# Reading a nanobody interface with a DUF6388 family protein

Target, a DUF6388 family protein from Pantoea eucalypti (possibly one domain of it): MTKKELNYIELGIEEFKKHHPSLVEGLASRAKNEADSLGLGVQEYHEHLILNAYTDKLSKEGIQNILEYHVTKYEKNPVRAREVITEYHKGQADALGMSWEEYKILNRF

Starting binder, a 115-residue nanobody: QVQLVESGGALVQPGGSLRLSCAASGFDLFLSISRWYRQAPGKEREWVAGMSFLSGSTSYEDSVKGRFTISRDDARNTVYLQMNSLKPEDTAVYYCNVLKDKNYWGQGTQVTVSS

Here is the predicted structure of the unmutated complex.
Amino acid sequence: MTKKELNYIELGIEEFKKHHPSLVEGLASRAKNEADSLGLGVQEYHEHLILNAYTDKLSKEGIQNILEYHVTKYEKNPVRAREVITEYHKGQADALGMSWEEYKILNRF
Amino acid sequence: QVQLVESGGALVQPGGSLRLSCAASGFDLFLSISRWYRQAPGKEREWVAGMSFLSGSTSYEDSVKGRFTISRDDARNTVYLQMNSLKPEDTAVYYCNVLKDKNYWGQGTQVTVSS
């Protein structure tokens, strides 16, 4: 996953944090108490706990592809949104050692 | 249910290379913190390498820095540890660890470096 793709997901995380300030604060206390035993920085673990809470919420709402959801939601230009999603899938094809044409057939593009 | 399965451990000569794999099922690795630990006979389990999704950063224990590389293949939902320039002191059982809602551990894979 590229940095540009992560930026769309980070927008969703920031919106989630803005709308759930009590949850974010409660997770900060948990992170402070637990991070050392896990070998993590407090801030790093806090951000991980927020991510888990957010992705659990999305899962309960039936969202299956987190990247496509966020690109669709936050990229206002639909042509650009399709390009971002296509670039992601081309990267997946490369990681699998597939040609783009094989990947498209198997994933119904 | 989260499951982690390590593979790739073998007997190698000093200076050799191995690649360990940790295949995950039950969640996406890209949303988690992935780590490798090792345990030599009669010693405590020690952290070796880590990879965080949010920071995108990798980190290594000093004795493996420059020789070991942690990486991730999101399409295969797999974490790797590439081990180069292996030394007898690298002999251990290597464990995959993934932090999601809690710590998940694999069963371990044996690496033996013997002259």

The site is largely helical. The nanobody's CDR1 loop meets the target's Met1, Ile9, Leu38, Leu40, His48, Leu51, Thr55 and Ile66. CDR2 also reaches target Leu51, while CDR3 lies against target Tyr45, His48 and Asn52. Residues are numbered sequentially along each chain, not by an antibody scheme, and every substitution is in the binder.

All structures, and all gains or losses in binding, are computed rather than measured. Each design is built from the running best and compared with it.

## 1. Arg35Val and Lys100Asn

Arg35 in CDR1 hydrogen-bonds to the backbone of target Leu38, and the backbone of Lys100 in CDR3 bonds to target His48 and Asn52. What happens when they become valine and asparagine?

Result: The predicted effect is negative, and the starting design stays. No reliable pose emerges. Valine cannot make arginine's side-chain hydrogen bond, a plausible cause, though Lys100Asn may contribute.

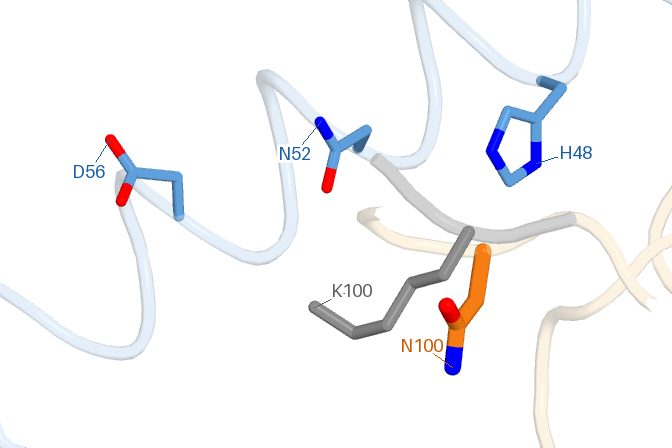
Lys100Asn near target His48, Asn52 and Asp56, with the old side chain in gray, the new one in orange and target residues in blue. Throughout, dashed lines are the polar contacts of just the one model drawn; a bond that most other predictions lack is treated as absent in the text.

## 2. Ser52Asn and Phe53Ile

In CDR2, Ser52 only grazes target Glu44, while Phe53 rests on target Leu51. How do asparagine and isoleucine fare here?

Result: Predicted affinity is higher, and this becomes the running best. The binder's Asn52 hydrogen-bonds to target Glu44, and Ile53 settles against target Met1. The longer amide probably reaches the carboxylate better than serine does, but either substitution could supply the gain.

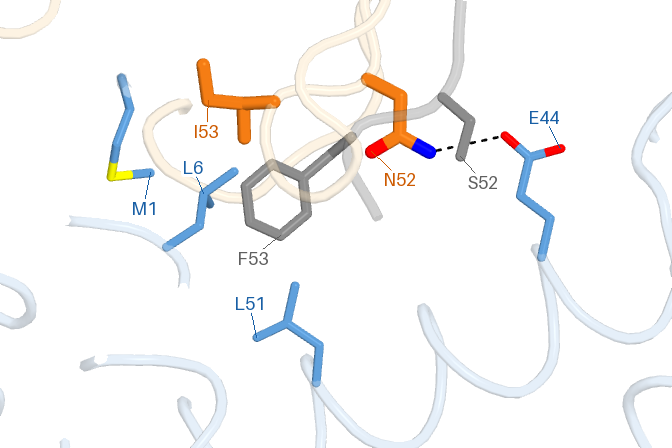
Ser52Asn and Phe53Ile among target Met1, Leu6, Glu44 and Leu51.

## 3. Asn52Gly and Ile53Phe

The binder's Asn52 bonds to target Glu44, and Ile53 touches target Met1. What follows from glycine at 52 with phenylalanine back at 53?

Result: The pair is predicted to be very harmful, leaves the pose uncertain and is dropped. The starting design also has Phe53, so suspicion falls on glycine, which offers Glu44 no side chain and may loosen the loop.

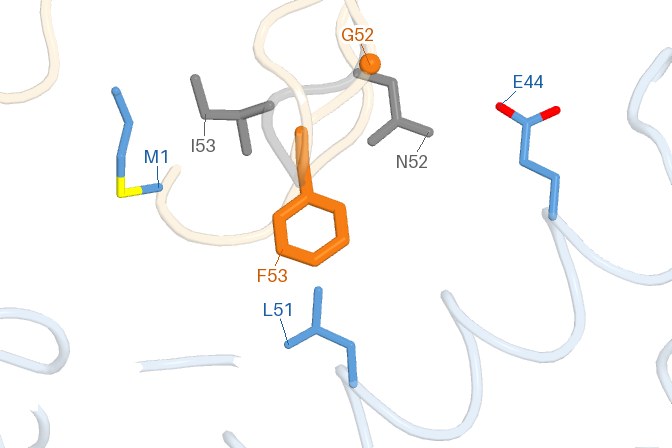
Asn52Gly and Ile53Phe laid onto the earlier pose, near target Met1, Glu44 and Leu51.

## 4. Leu99Asn and Asp101Asn

In CDR3, Leu99 lies against target Tyr45 and His48, and its backbone bonds to His48. Asp101 just brushes target Asn52. What if both become asparagine?

Result: Predicted affinity is much lower, with no dependable placement, so neither is kept. A polar amide probably replaces leucine's hydrophobic contact poorly, although position 101 may share the cost.

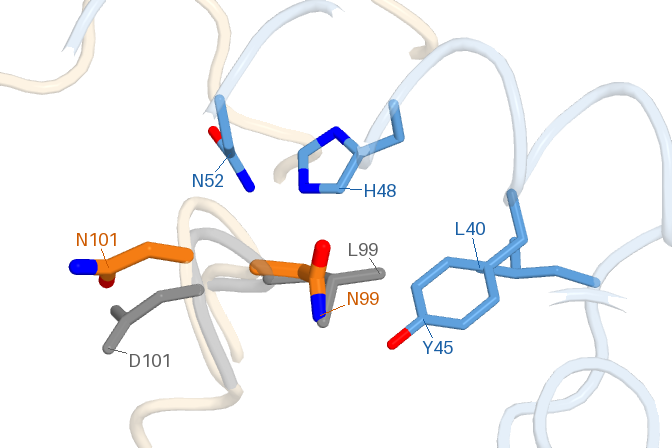
Leu99Asn and Asp101Asn laid onto the earlier pose, beside target Leu40, Tyr45, His48 and Asn52.

## 5. Leu31Ile and Ile33Leu

In CDR1, Leu31 contacts target Leu51 and Ile66, and Ile33 contacts target His48. What does exchanging these isomers do?

Result: The exchange is predicted to be harmful and is discarded. The binder cannot be placed with confidence. Hydrophobicity hardly changes, so side-chain shape may matter at one or both positions.

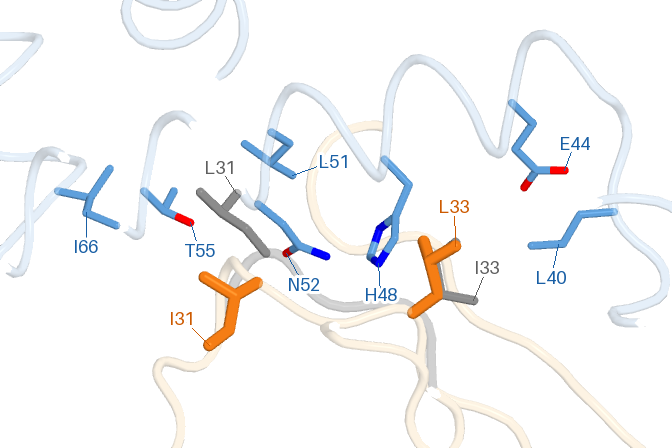
Leu31Ile and Ile33Leu laid onto the earlier pose, with target residues including His48, Leu51 and Ile66.

## 6. Phe30Trp and Leu54Ile

Phe30 in CDR1 sits against target Met1, Ile9 and Ile66, and Leu54 in CDR2 against target Ile13 and Leu51. How do tryptophan and isoleucine compare?

Result: The predicted effect is negative, and the running best stands. The pose shifts. Trp30 keeps the old partners and adds target Leu6, while Ile54 leaves its hydrophobic partners for target Glu10. The binder's Asn52 now packs against target Glu44, and its Asp74 bonds to the backbone of target Met1. These additions may not repay the packing lost at 54.

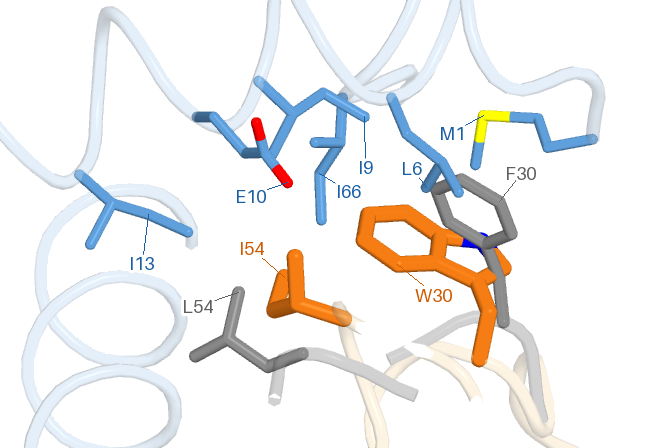
Phe30Trp and Leu54Ile, with the old binder laid onto the new pose, near target Met1, Leu6, Ile9, Glu10, Ile13 and Ile66.

## 7. Ile33Leu and Arg35Leu

Ile33 touches target His48, and Arg35 bonds to the backbone of target Leu38. What is the effect of leucine at both?

Result: Predicted affinity falls sharply, no trustworthy pose is found, and the design is set aside. Leucine cannot donate arginine's hydrogen bond. Ile33Leu also appears in design 5, however, so both substitutions are suspect.

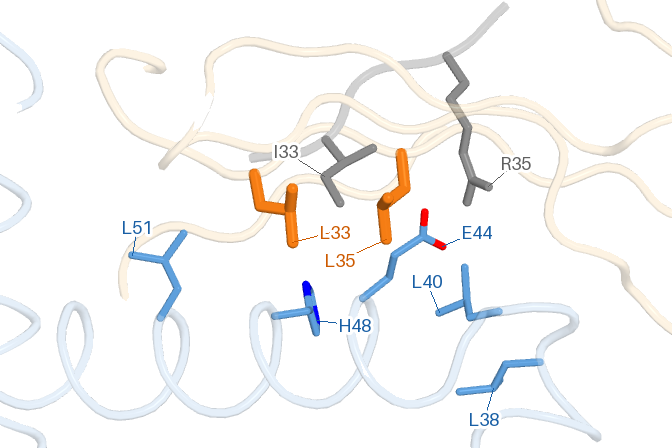
Ile33Leu and Arg35Leu with target Leu38, Leu40, Glu44, His48 and Leu51.

## 8. Leu99Asn and Asp101Ser

Leu99 meets target Tyr45 and His48, while Asp101 makes only glancing contact with target Asn52. What if they become asparagine and serine?

Result: The predicted effect is strongly negative, the pose is unresolved, and nothing carries forward. The parallel with design 4 points toward the shared Leu99Asn, though both designs also remove the charge at 101.

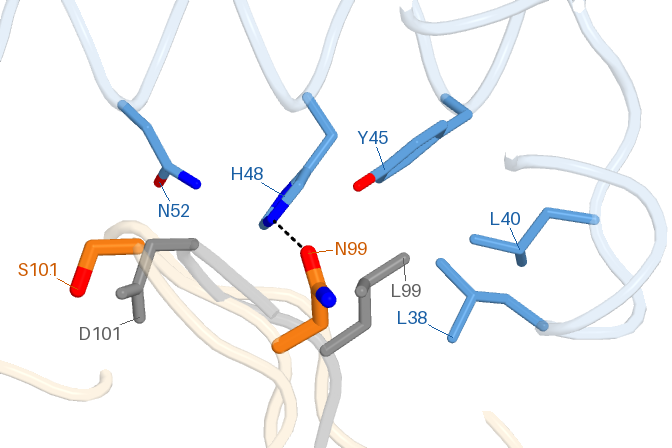
Leu99Asn and Asp101Ser near target Leu38, Leu40, Tyr45, His48 and Asn52.

## 9. Leu54Thr and Asp101Glu

Leu54 lies against target Ile13 and Leu51, and Asp101 sits at the fringe of target Asn52. How do threonine and glutamate perform?

Result: Predicted affinity is lower, without a reliable pose, and the running best remains. Threonine, like isoleucine in design 6, branches near the backbone and may miss the surface that leucine reaches. Glutamate's part is unknown.

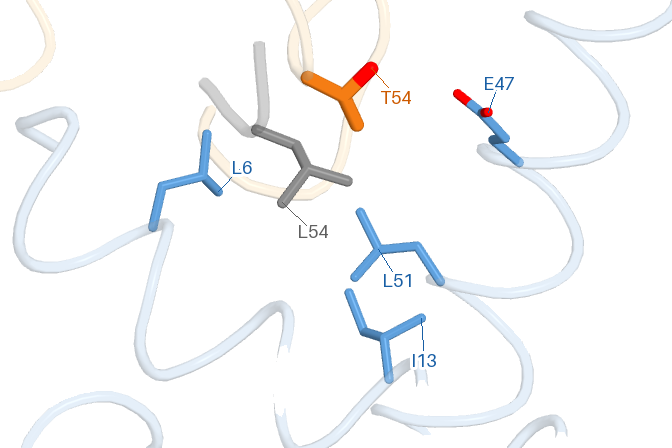
Leu54Thr among target Leu6, Ile13, Glu47 and Leu51.

## 10. Arg35His

Arg35 donates a hydrogen bond to the backbone of target Leu38. What happens with histidine, another potential donor?

Result: This lone substitution is predicted to be very harmful and is rejected. No convincing complex is modelled. Histidine is shorter and usually uncharged, which suggests that the position depends on arginine's reach or charge.

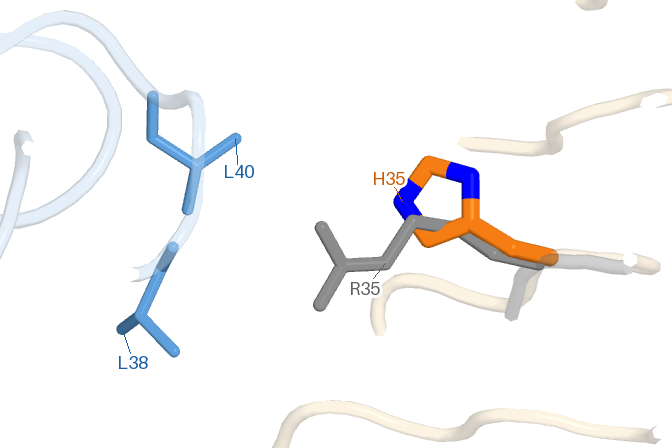
Arg35His beside target Leu38 and Leu40.

## 11. Arg35Pro and Leu99Val

Arg35 bonds to the backbone of target Leu38, and Leu99 rests on target Tyr45 and His48. What do proline and valine bring?

Result: The predicted effect is negative and the pose doubtful, so both are left behind. Proline removes the donor and may disturb the backbone. Valine could be too short at 99, but its effect cannot be separated.

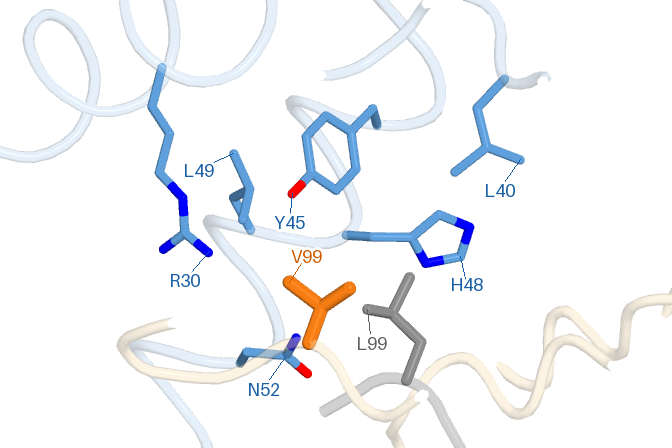
Leu99Val with target residues including Leu40, Tyr45 and His48.

## 12. Leu99Ile

Leu99 contacts target Tyr45 and His48, with a backbone hydrogen bond to the latter. What does its isomer do?

Result: Leu99Ile is predicted to be helpful and joins the running best. Ile99 keeps the backbone bond but packs against target Leu38 and Leu40 instead, and its shape probably suits that aliphatic patch. Elsewhere, the binder's Leu54 trades target Ile13 for Glu47, and framework Arg76 gains a hydrogen bond to target Asn107.

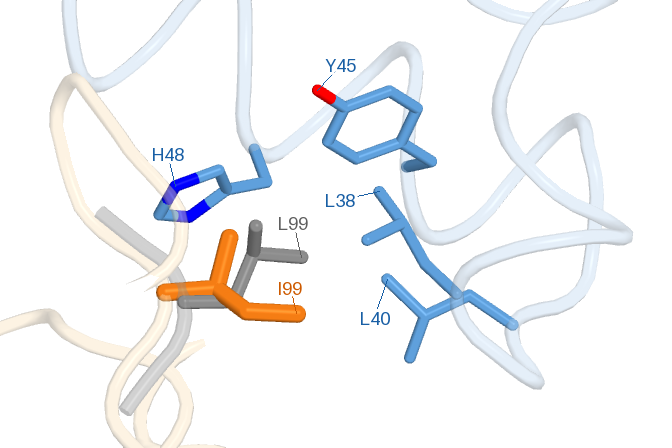
Leu99Ile among target Leu38, Leu40, Tyr45 and His48.

## 13. Ile99Tyr and Lys100Ser

Ile99 nestles against target Leu38 and Leu40, and both it and Lys100 bond to target His48 through their backbones. What if they become tyrosine and serine?

Result: Predicted affinity is far lower, and the pair is dropped. With no dependable pose, the cause is uncertain. Serine can still offer a backbone bond, so tyrosine's bulk is the likelier problem.

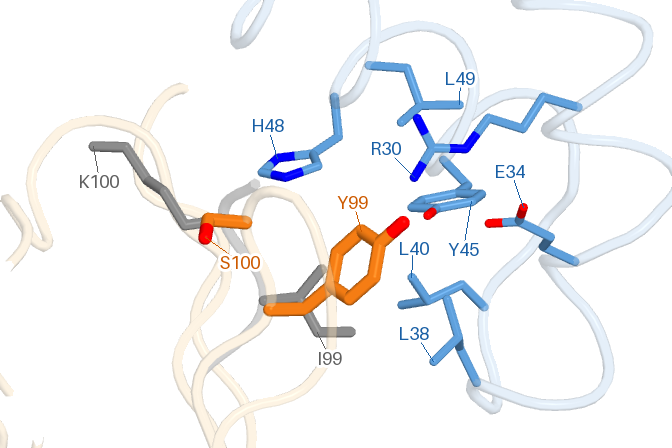
Ile99Tyr and Lys100Ser laid onto the earlier pose, with target residues including Leu38, Leu40, Tyr45 and His48.

## 14. Leu31Phe and Lys100Tyr

Leu31 touches target Leu51, and the Lys100 backbone bonds to target His48. How do aromatic rings fare at both positions?

Result: The pair is predicted to be harmless, ranking about level with the running best, which stays. Phe31 contacts target Leu51, Thr55 and Ile66. Tyr100 keeps the bond to His48 and adds both packing and a backbone bond with target Asn52. The binder's Phe30 loses target Ile66, perhaps offsetting these gains.

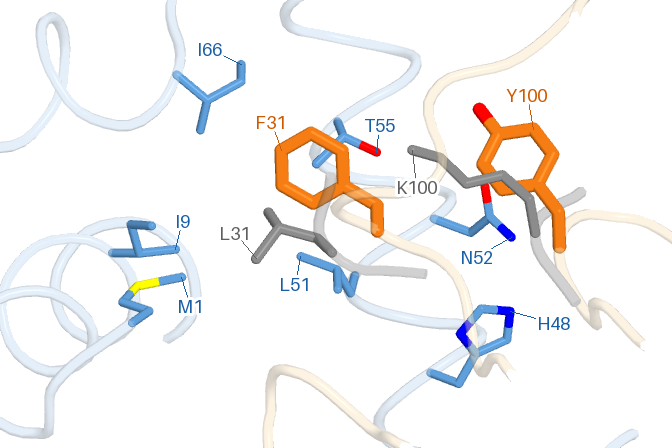
Leu31Phe and Lys100Tyr with target residues including His48, Leu51, Asn52, Thr55 and Ile66.

## 15. Phe30Leu and Ile99Asn

Phe30 contacts target Met1, Ile9 and Ile66. Ile99 contacts target Leu38 and Leu40 and bonds to His48. What follows from leucine and asparagine?

Result: The predicted effect is severely negative, no firm pose appears, and neither substitution is retained. Asparagine at 99 again accompanies a large loss, plausibly through its polarity. Leucine may also underfill the space at 30.

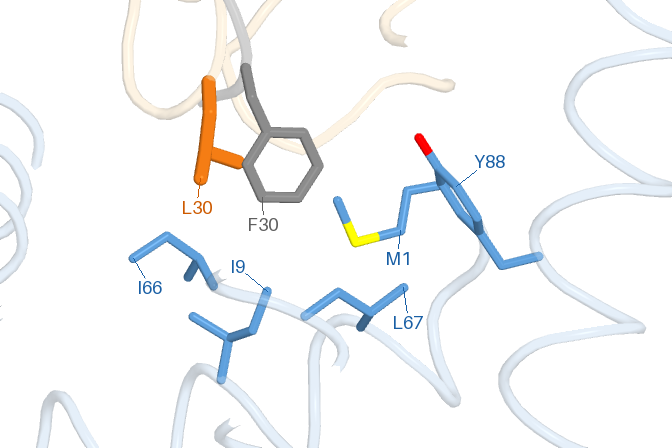
Phe30Leu laid onto the earlier pose, near target Met1, Ile9, Ile66, Leu67 and Tyr88.

## 16. Leu31Val and Lys100Gly

Leu31 rests on target Leu51, and Lys100 bonds to target His48 through its backbone. What happens on trimming them to valine and glycine?

Result: Predicted affinity is much higher, making this the running best. Val31 contacts target Leu51 and Thr55, Gly100 preserves the backbone bond, and the binder's Phe30 also reaches target Tyr88. Smaller residues may let the loops seat better, but these modest contact changes do not fully explain the gain, and neither substitution is tested alone.

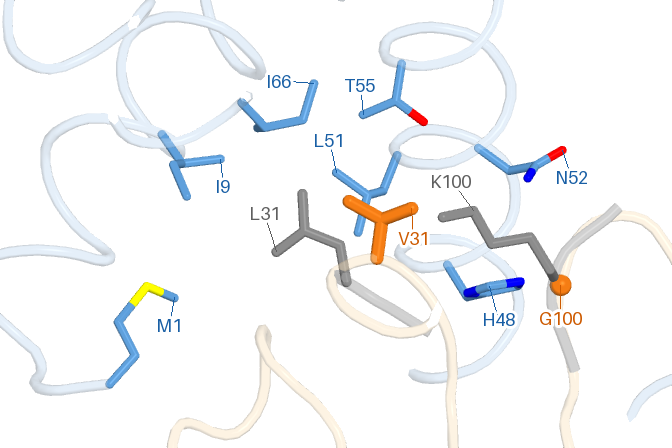
Leu31Val and Lys100Gly with target residues including His48, Leu51, Asn52 and Thr55.

## 17. Phe30Ile and Ile99Lys

Phe30 lies among target Met1, Ile9, Ile66 and Tyr88. Ile99 meets target Leu38 and Leu40 and bonds to His48. How do isoleucine and lysine fare?

Result: The pair is predicted to be very harmful, gives no reliable pose and is not kept. Lysine brings charge to a hydrophobic patch, and isoleucine covers less surface than phenylalanine. Either could explain the loss.

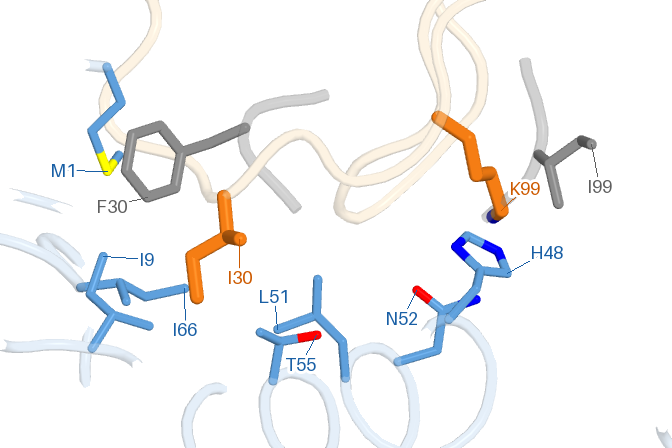
Phe30Ile and Ile99Lys with target residues including Met1, Ile9, His48 and Ile66.

## The overall best

Design 16 is the best overall, with a confidently modelled interface and much higher predicted affinity than the start. It carries Leu31Val, Ser52Asn, Phe53Ile, Leu99Ile and Lys100Gly.

Final sequence: QVQLVESGGALVQPGGSLRLSCAASGFDLFVSISRWYRQAPGKEREWVAGMNILSGSTSYEDSVKGRFTISRDDARNTVYLQMNSLKPEDTAVYYCNVIGDKNYWGQGTQVTVSS

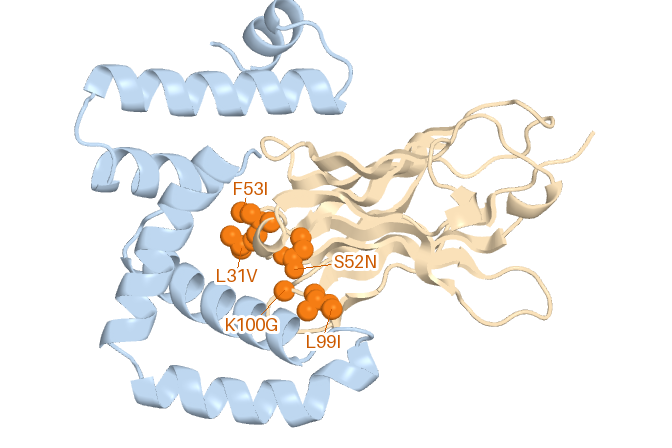
The whole final complex, with the target in pale blue, the binder in pale orange and side chains that differ from the start as orange spheres.

## What this target wants from a binder

The predictions favor well-fitted hydrophobic side chains supported by hydrogen bonds. The clearest preferences are arginine at binder position 35, reaching the backbone of target Leu38, and isoleucine at 99, against target Leu38 and Leu40. Each is supported by a single-substitution comparison.

Evidence from paired changes favors Phe30 among target Met1, Ile9, Ile66 and Tyr88, Val31 against target Leu51 and Thr55, and Ile33 against target Leu40 and His48. In CDR2, it favors asparagine at 52 bonding to target Glu44, Ile53 against target Met1, and Leu54 against target Glu47 and Leu51. Binder positions 99 and 100 bond to target His48 through their backbones, and glycine suffices at 100.

The final model also places the binder's Asn103 against target Leu38 and framework residues 72 to 74, 76 and 80 along target Tyr88, Gln92, Leu96, Leu106 and Asn107. None of these binder positions is varied, so their preferences are unknown.

The predictions argue against replacing Arg35, against polar, charged or bulky aromatic residues at 99 and, more tentatively, against glycine at 52 or replacing Phe30, Ile33 or Leu54. They also warn against treating leucine and isoleucine as interchangeable, or assuming that added contacts mean higher predicted affinity.